An aspartate sits on a helix of the YjbR protein from Acidobacteriaceae, its negative charge exposed beside a patch of mostly small, nonpolar residues. This is the target site for a 65-residue minibinder.

Target sequence: MKKTFETTPSPDLFRKLALALPEAIESSHMGAPDFRIHDRIFATLAYGEKGLGTLKLTPEQQAGVLADAPELFTPAPGGWGRMGMTLVRLDAPEAVLAGALSTAFHHVLSKQTAKKRVSTTKAPRSRLQ

Starting binder: ETLAELFTSSSISTAEEAEKLLRRLSRYRRRYRRRRKKNKEAATISVALFFKINQVIYIRRRLRQ

This is the structural model for those sequences.
Amino acid sequence: MKKTFETTPSPDLFRKLALALPEAIESSHMGAPDFRIHDRIFATLAYGEKGLGTLKLTPEQQAGVLADAPELFTPAPGGWGRMGMTLVRLDAPEAVLAGALSTAFHHVLSKQTAKKRVSTTKAPRSRLQ
Amino acid sequence: ETLAELFTSSSISTAEEAEKLLRRLSRYRRRYRRRRKKNKEAATISVALFFKINQVIYIRRRLRQ
């Protein structure tokens, strides 16, 4: 990602799209908004003042978006980036932001359902994604 | 077939249907990846196709359970 900003893009669209995901909740950590599904972070605005949204992707998903749109995505710094944490320009097209947020959301959700076993017969409809 | 049809929510009832859709999406993504250096819309479309591919992979996985 080598693009500069004339003005810092608003986080409003990223926030709107994050909160449109089922049961997603906005919280905060270390002074910045984050977005959670079942208490696990899938996206943050830790770099929001730099015009970047943060997405919890897998390394494979990160490689895919970097291959397709390196002008919109970059790995997060250091070990976070090596584990798949990925930054996206907040001024990216809505379709890109929506797709990225949905992908991060489902990645995190699938990890959570894989670790938990429901001891009751309650249907796991909220975990179908 | 059009790009809009590939992005439209469709009923995928079997793993075979998902597999066919993945092959179509992959062809389009390769096409748009080649264009992305010259066209910002092509880059947007390429990454959107990548995300759609990931969605369909998830659906295929669920259909095989």

Every structure here is computed, and every verdict on binding is inferred from those models rather than measured.

That aspartate is the target's Asp68. At the start, the binder's second helix forms salt bridges to it through Arg29 and Arg33, while the third helix offers it Ser46 and lays Val47, Phe50 and Phe51 around target Val65. Each mutant is compared with the template, the best design so far, and a mutation carries forward only if it improves the prediction.

Does p.Arg33Lys bind the target less or more avidly than the template?

Prediction: About equally avidly. Arginine pairs with target Asp68, whereas lysine rests against Ala67. Elsewhere, binder Asn54 gains a hydrogen bond to target Gln61, while Thr44, Val47 and Phe51 of the binder lose some packing. The changes may simply cancel.

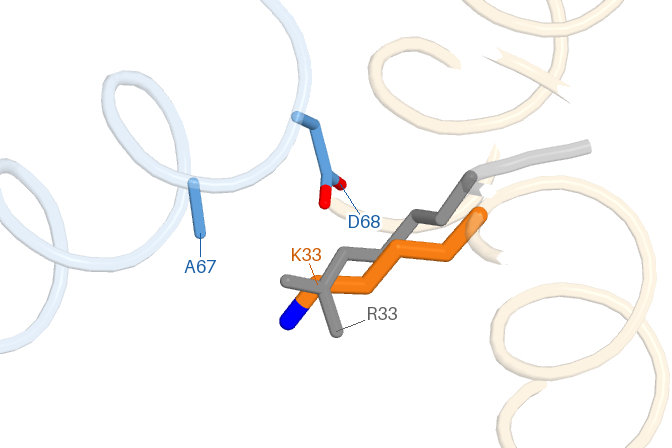
The p.Arg33Lys mutation beside target Ala67 and Asp68, with the old side chain gray, the new one orange and target residues blue. Here and below, any dashes link polar atoms that lie close in one sampled model; only those that persist from model to model count as bonds in the text.

Is p.Asn54Ser a poorer binder than the template?

Prediction: Yes, a poorer binder. This third-helix asparagine grazes target Gln61, and serine only brushes Thr103. Binder Ser46 and Val47 also lose packing against target Asp68 and Val65 respectively, suggesting that the helix sits less snugly.

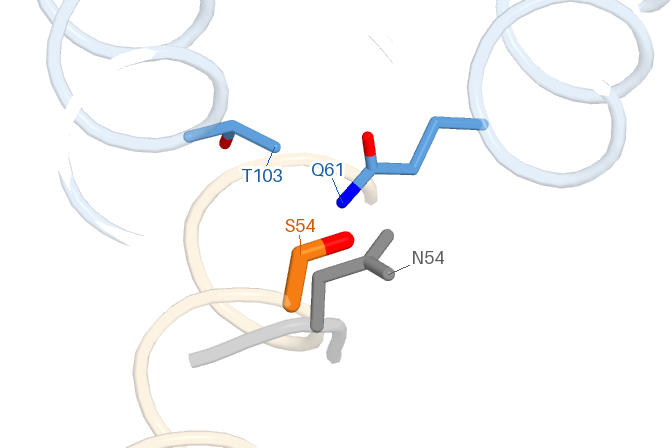
The p.Asn54Ser mutation with target Gln61 and Thr103.

How would you describe the impact of p.Phe51Arg on binding?

Prediction: Strongly negative, most likely. The phenylalanine ring lies among target Val65, Phe73, Gly99, Ala100 and Thr103. With arginine, the binder cannot be placed reliably, probably because this largely nonpolar patch cannot compensate for burying a charge.

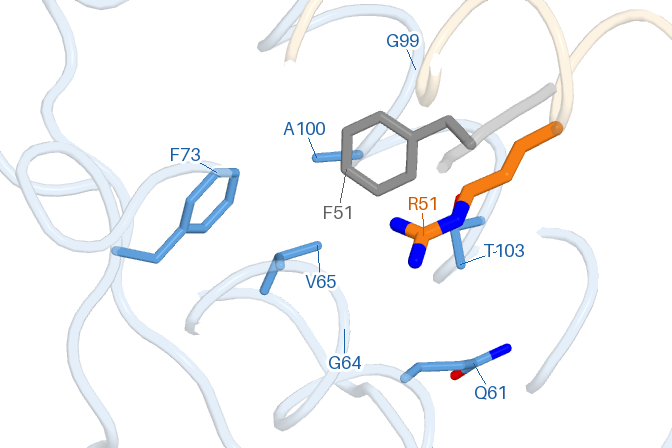
The p.Phe51Arg mutation with target residues including Val65, Phe73 and Ala100.

In deciding which designs to keep, should we expect p.Ser46Asp to bind worse than the template?

Prediction: Yes, far worse. Serine nestles against target Asp68 and hydrogen-bonds to it, but the mutant has no dependable docking position. Replacing a hydroxyl with a carboxylate would put two negative charges together, a likely source of repulsion.

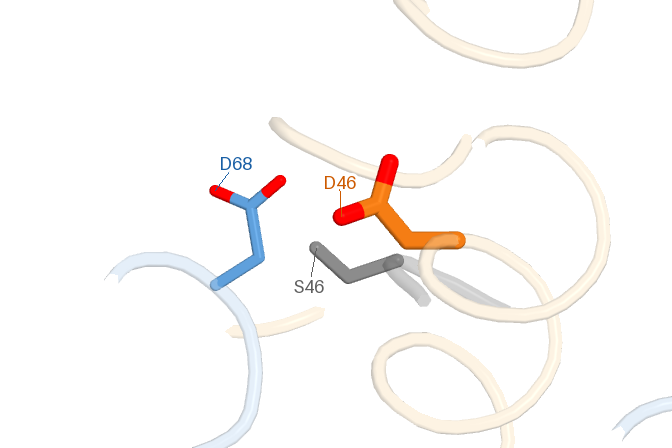
The p.Ser46Asp mutation with target Asp68.

Would you say p.Val47Lys binds less or more avidly than the template?

Prediction: Much less avidly. Valine fits among target Val65, Asp68, Phe73 and Val96, and lysine leaves the complex uncertain. Despite the nearby aspartate, a long, charged side chain seems ill suited to this mostly greasy recess.

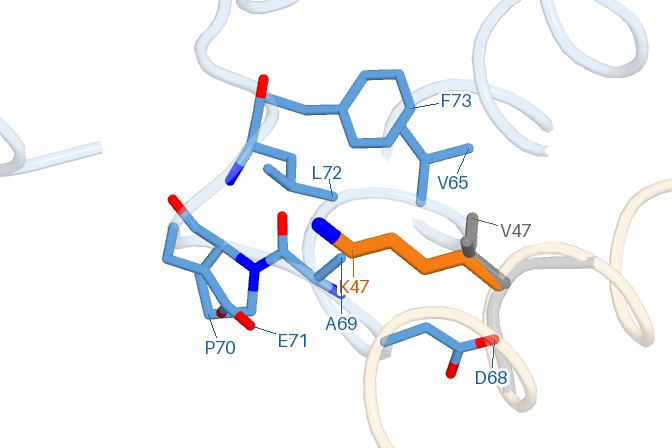
The p.Val47Lys mutant laid onto the template's pose, near target Val65, Asp68 and Phe73.

Does p.Phe50Gln make a poorer binder than the template?

Prediction: Yes, a poorer one. The ring covers target Gln61, Gly64 and Val65, whereas glutamine holds no lasting contact and the binder shifts. Glycine leaves a flat stretch on a helix, which a broad aromatic face plausibly covers better than a flexible amide.

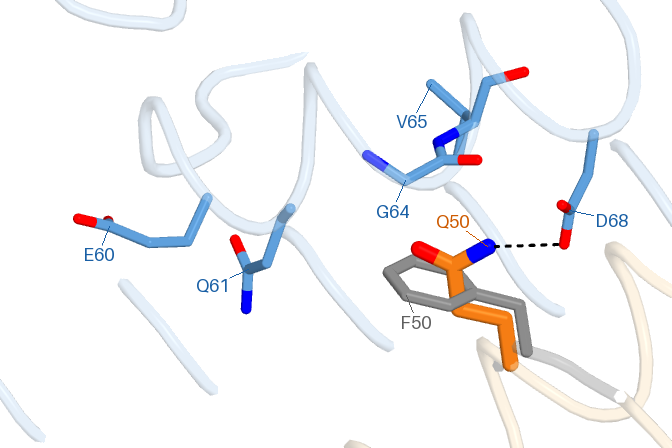
The p.Phe50Gln mutation with target residues including Gln61, Gly64 and Val65.

What effect would p.Arg33Glu have on binding?

Prediction: A large negative one, most likely. Glutamate replaces a salt-bridge partner of target Asp68, and no convincing complex emerges. Since lysine is tolerated here without that bridge, the added negative charge is a likelier culprit than the lost pairing.

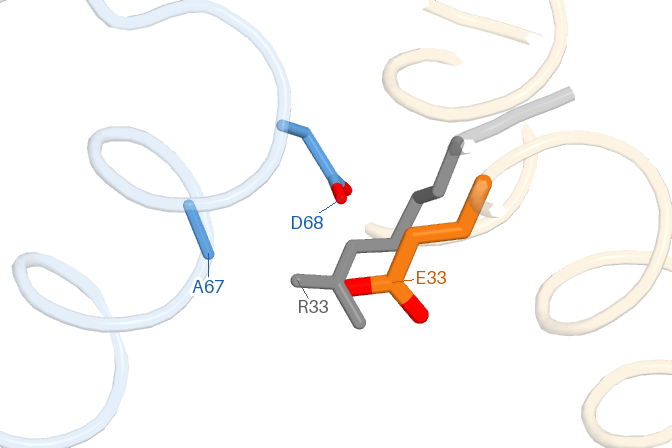
The p.Arg33Glu mutation with target Ala67 and Asp68.

Should p.Arg60Lys bind the target worse than the template?

Prediction: No, it should bind better. Neither side chain at this third-helix position keeps in touch with the target. Binder Arg29 gains a hydrogen bond to the backbone of target Gly64, though the contacts do not reveal how the mutation brings this about. This mutant becomes the template.

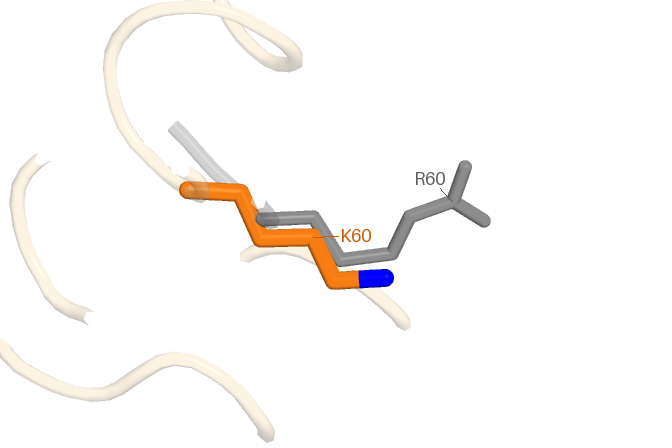
The p.Arg60Lys mutation, with no target residue close enough to draw.

Will p.Ser11Asp bind less or more avidly than this template?

Prediction: Far less avidly. Ser11 lies in a binder loop without a persistent target contact, yet aspartate there makes the binder's placement unreliable. The contacts do not explain why.

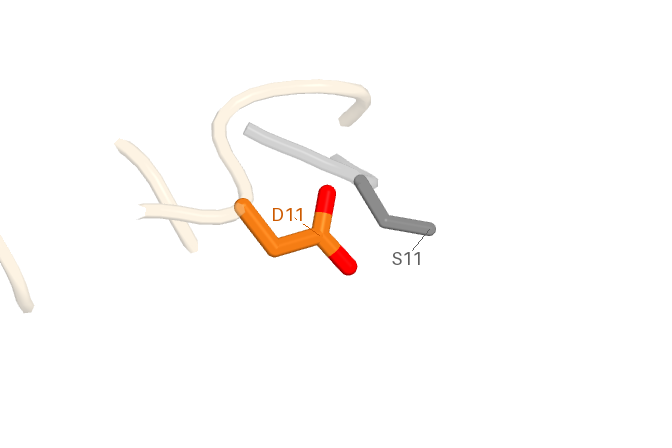
The p.Ser11Asp mutant laid onto the template's pose, with no target residue near enough to show.

Is p.Phe51Thr a weaker binder than the template?

Prediction: Yes, much weaker. Without the ring that spans target Val65 and Ala100, no trustworthy arrangement is found. Small, neutral threonine fares badly, as does long, charged arginine, so the position appears to need both bulk and nonpolar character.

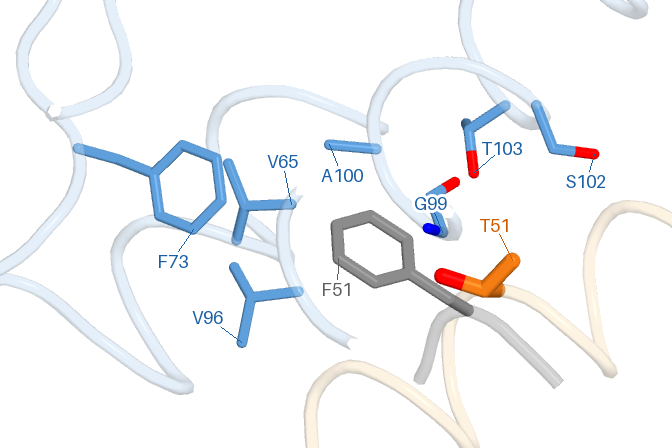
The p.Phe51Thr mutation with target residues including Val65, Gly99 and Ala100.

How would you judge the impact of p.Tyr58Phe?

Prediction: Sharply negative, most likely. This third-helix tyrosine leans on target His106, and with phenylalanine the docking becomes doubtful. Only a hydroxyl is removed, which hints at a polar role, but no modelled hydrogen bond confirms one.

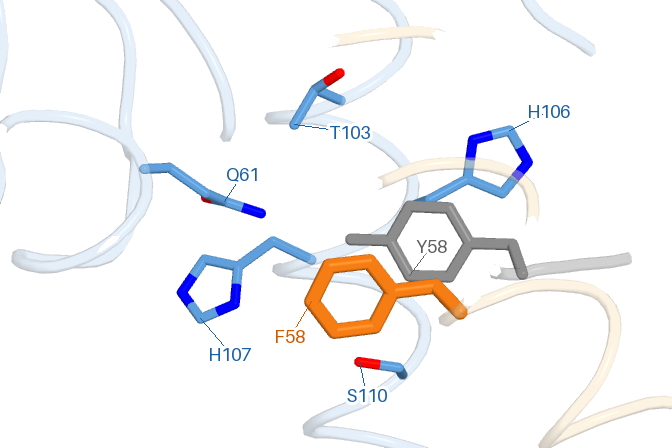
The p.Tyr58Phe mutation with target residues including His106 and Ser110.

As we sort the designs, should p.Ala48Leu be expected to bind worse than the template?

Prediction: No, it should bind better. Alanine on the third helix makes no stable target contact, while leucine reaches target Ala95 and Val96, plausibly enlarging the buried nonpolar surface. Binder Asn54 gains a hydrogen bond to target Gln61, and binder Arg33 trades its Asp68 salt bridge for packing against Ala67. Binder Val47 and Phe51 both lose touch with target Phe73. The template now carries Leu48 along with Lys60.

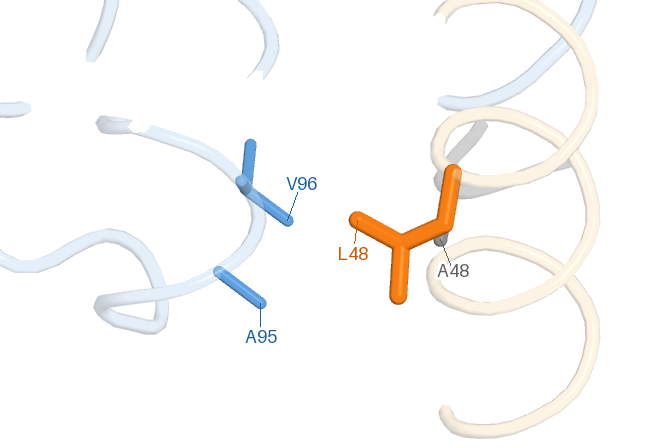
The p.Ala48Leu mutation with target Ala95 and Val96.

Can you tell whether p.Ser26Arg binds less or more avidly than the template?

Prediction: About as avidly. Neither serine nor arginine at this second-helix position engages the target consistently, so the extra charge apparently finds no partner. Ser26 stays.

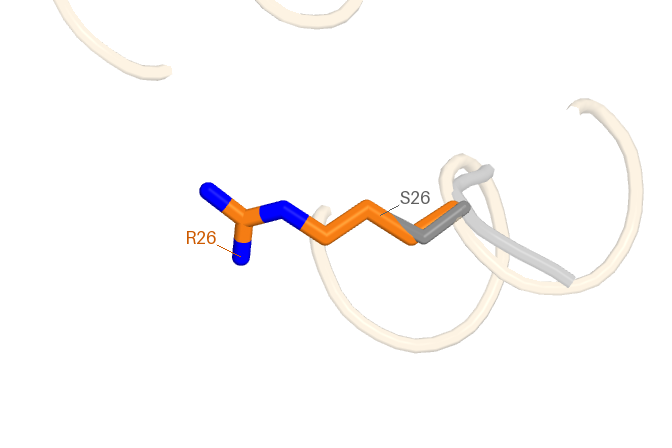
The p.Ser26Arg mutation, with no target residue within drawing range.

Is p.Arg29Asn a poorer binder than the template?

Prediction: Yes, far poorer. Arginine links the backbone of target Gly64 with the carboxylate of Asp68. Asparagine holds neither, presumably lacking the reach and the charge, and binder Arg33 also slips off target Ala67.

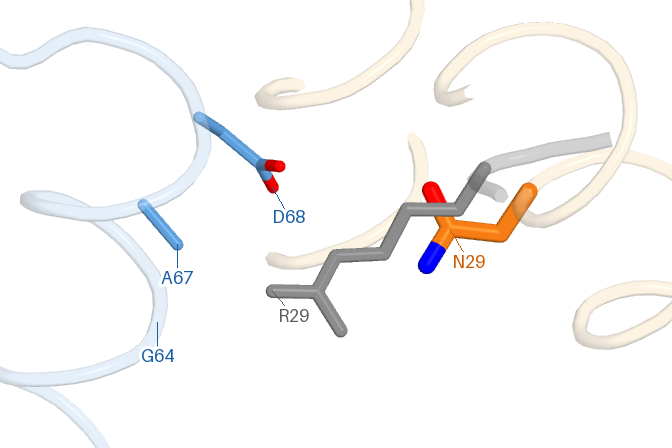
The p.Arg29Asn mutation with target Gly64, Ala67 and Asp68.

What does p.Lys37His do to binding?

Prediction: It most likely weakens it greatly. Neither residue at this second-helix position has a regular partner on the target. Binder Val47 loses contact with target Val96, but that hardly accounts for so large a drop.

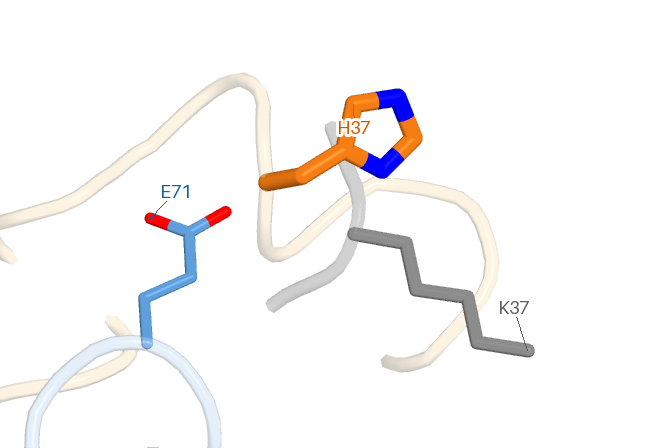
The p.Lys37His mutation with target Glu71.

Should we expect p.Val47Phe to bind worse than the template?

Prediction: Yes, far worse. Valine now sits among target Val65, Asp68, Ala69 and Val96, and phenylalanine yields no credible fit. Taken with the lysine result, this suggests a recess too tight for larger side chains, even nonpolar ones.

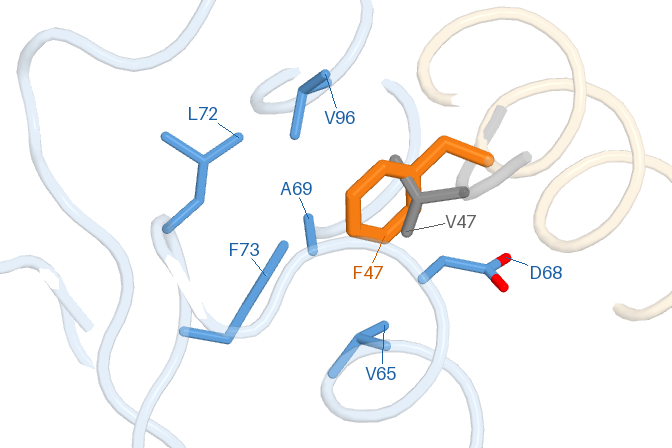
The p.Val47Phe mutation with target residues including Val65, Asp68, Ala69 and Val96.

The best design overall is p.Ala48Leu + p.Arg60Lys. It is predicted to bind far better than the starting binder, and its interface is modelled with confidence.

Final binder: ETLAELFTSSSISTAEEAEKLLRRLSRYRRRYRRRRKKNKEAATISVLLFFKINQVIYIKRRLRQ

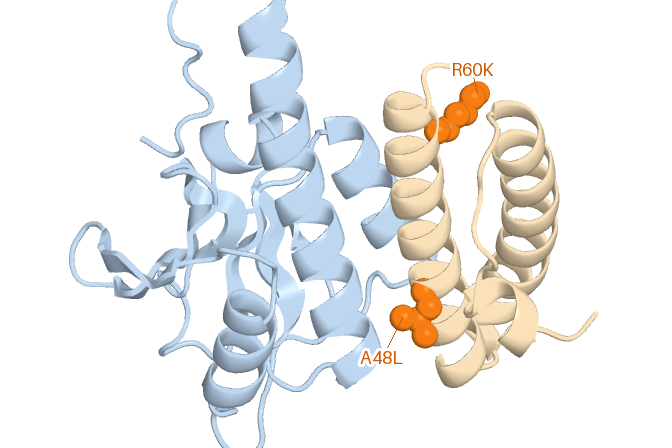
The whole final complex, with the target pale blue, the binder pale orange and the side chains of p.Ala48Leu + p.Arg60Lys as orange spheres.

So what does this target want from a binder? The predictions favor a nonpolar face on the third helix, sized position by position: compact Val47 in the recess, Leu48 reaching target Ala95 and Val96, and aromatic Phe50 and Phe51 around target Val65. Farther along, they favor keeping Asn54 by target Gln61 and Tyr58, with its hydroxyl, by target His106 and Ser110.

Around target Asp68, they favor a small hydrogen-bond donor at binder position 46, a long, positive arginine at 29, and arginine or lysine at 33. Binder Arg36 also touches Asp68 and bonds to the backbone of Ala67, though no mutant tests it. The predictions argue against acidic residues near Asp68, polar or charged replacements in the nonpolar face, and extra bulk at binder position 47. They also prefer Ser11, Lys37 and Lys60 in the binder, so a residue that lacks a target contact is not necessarily free to change.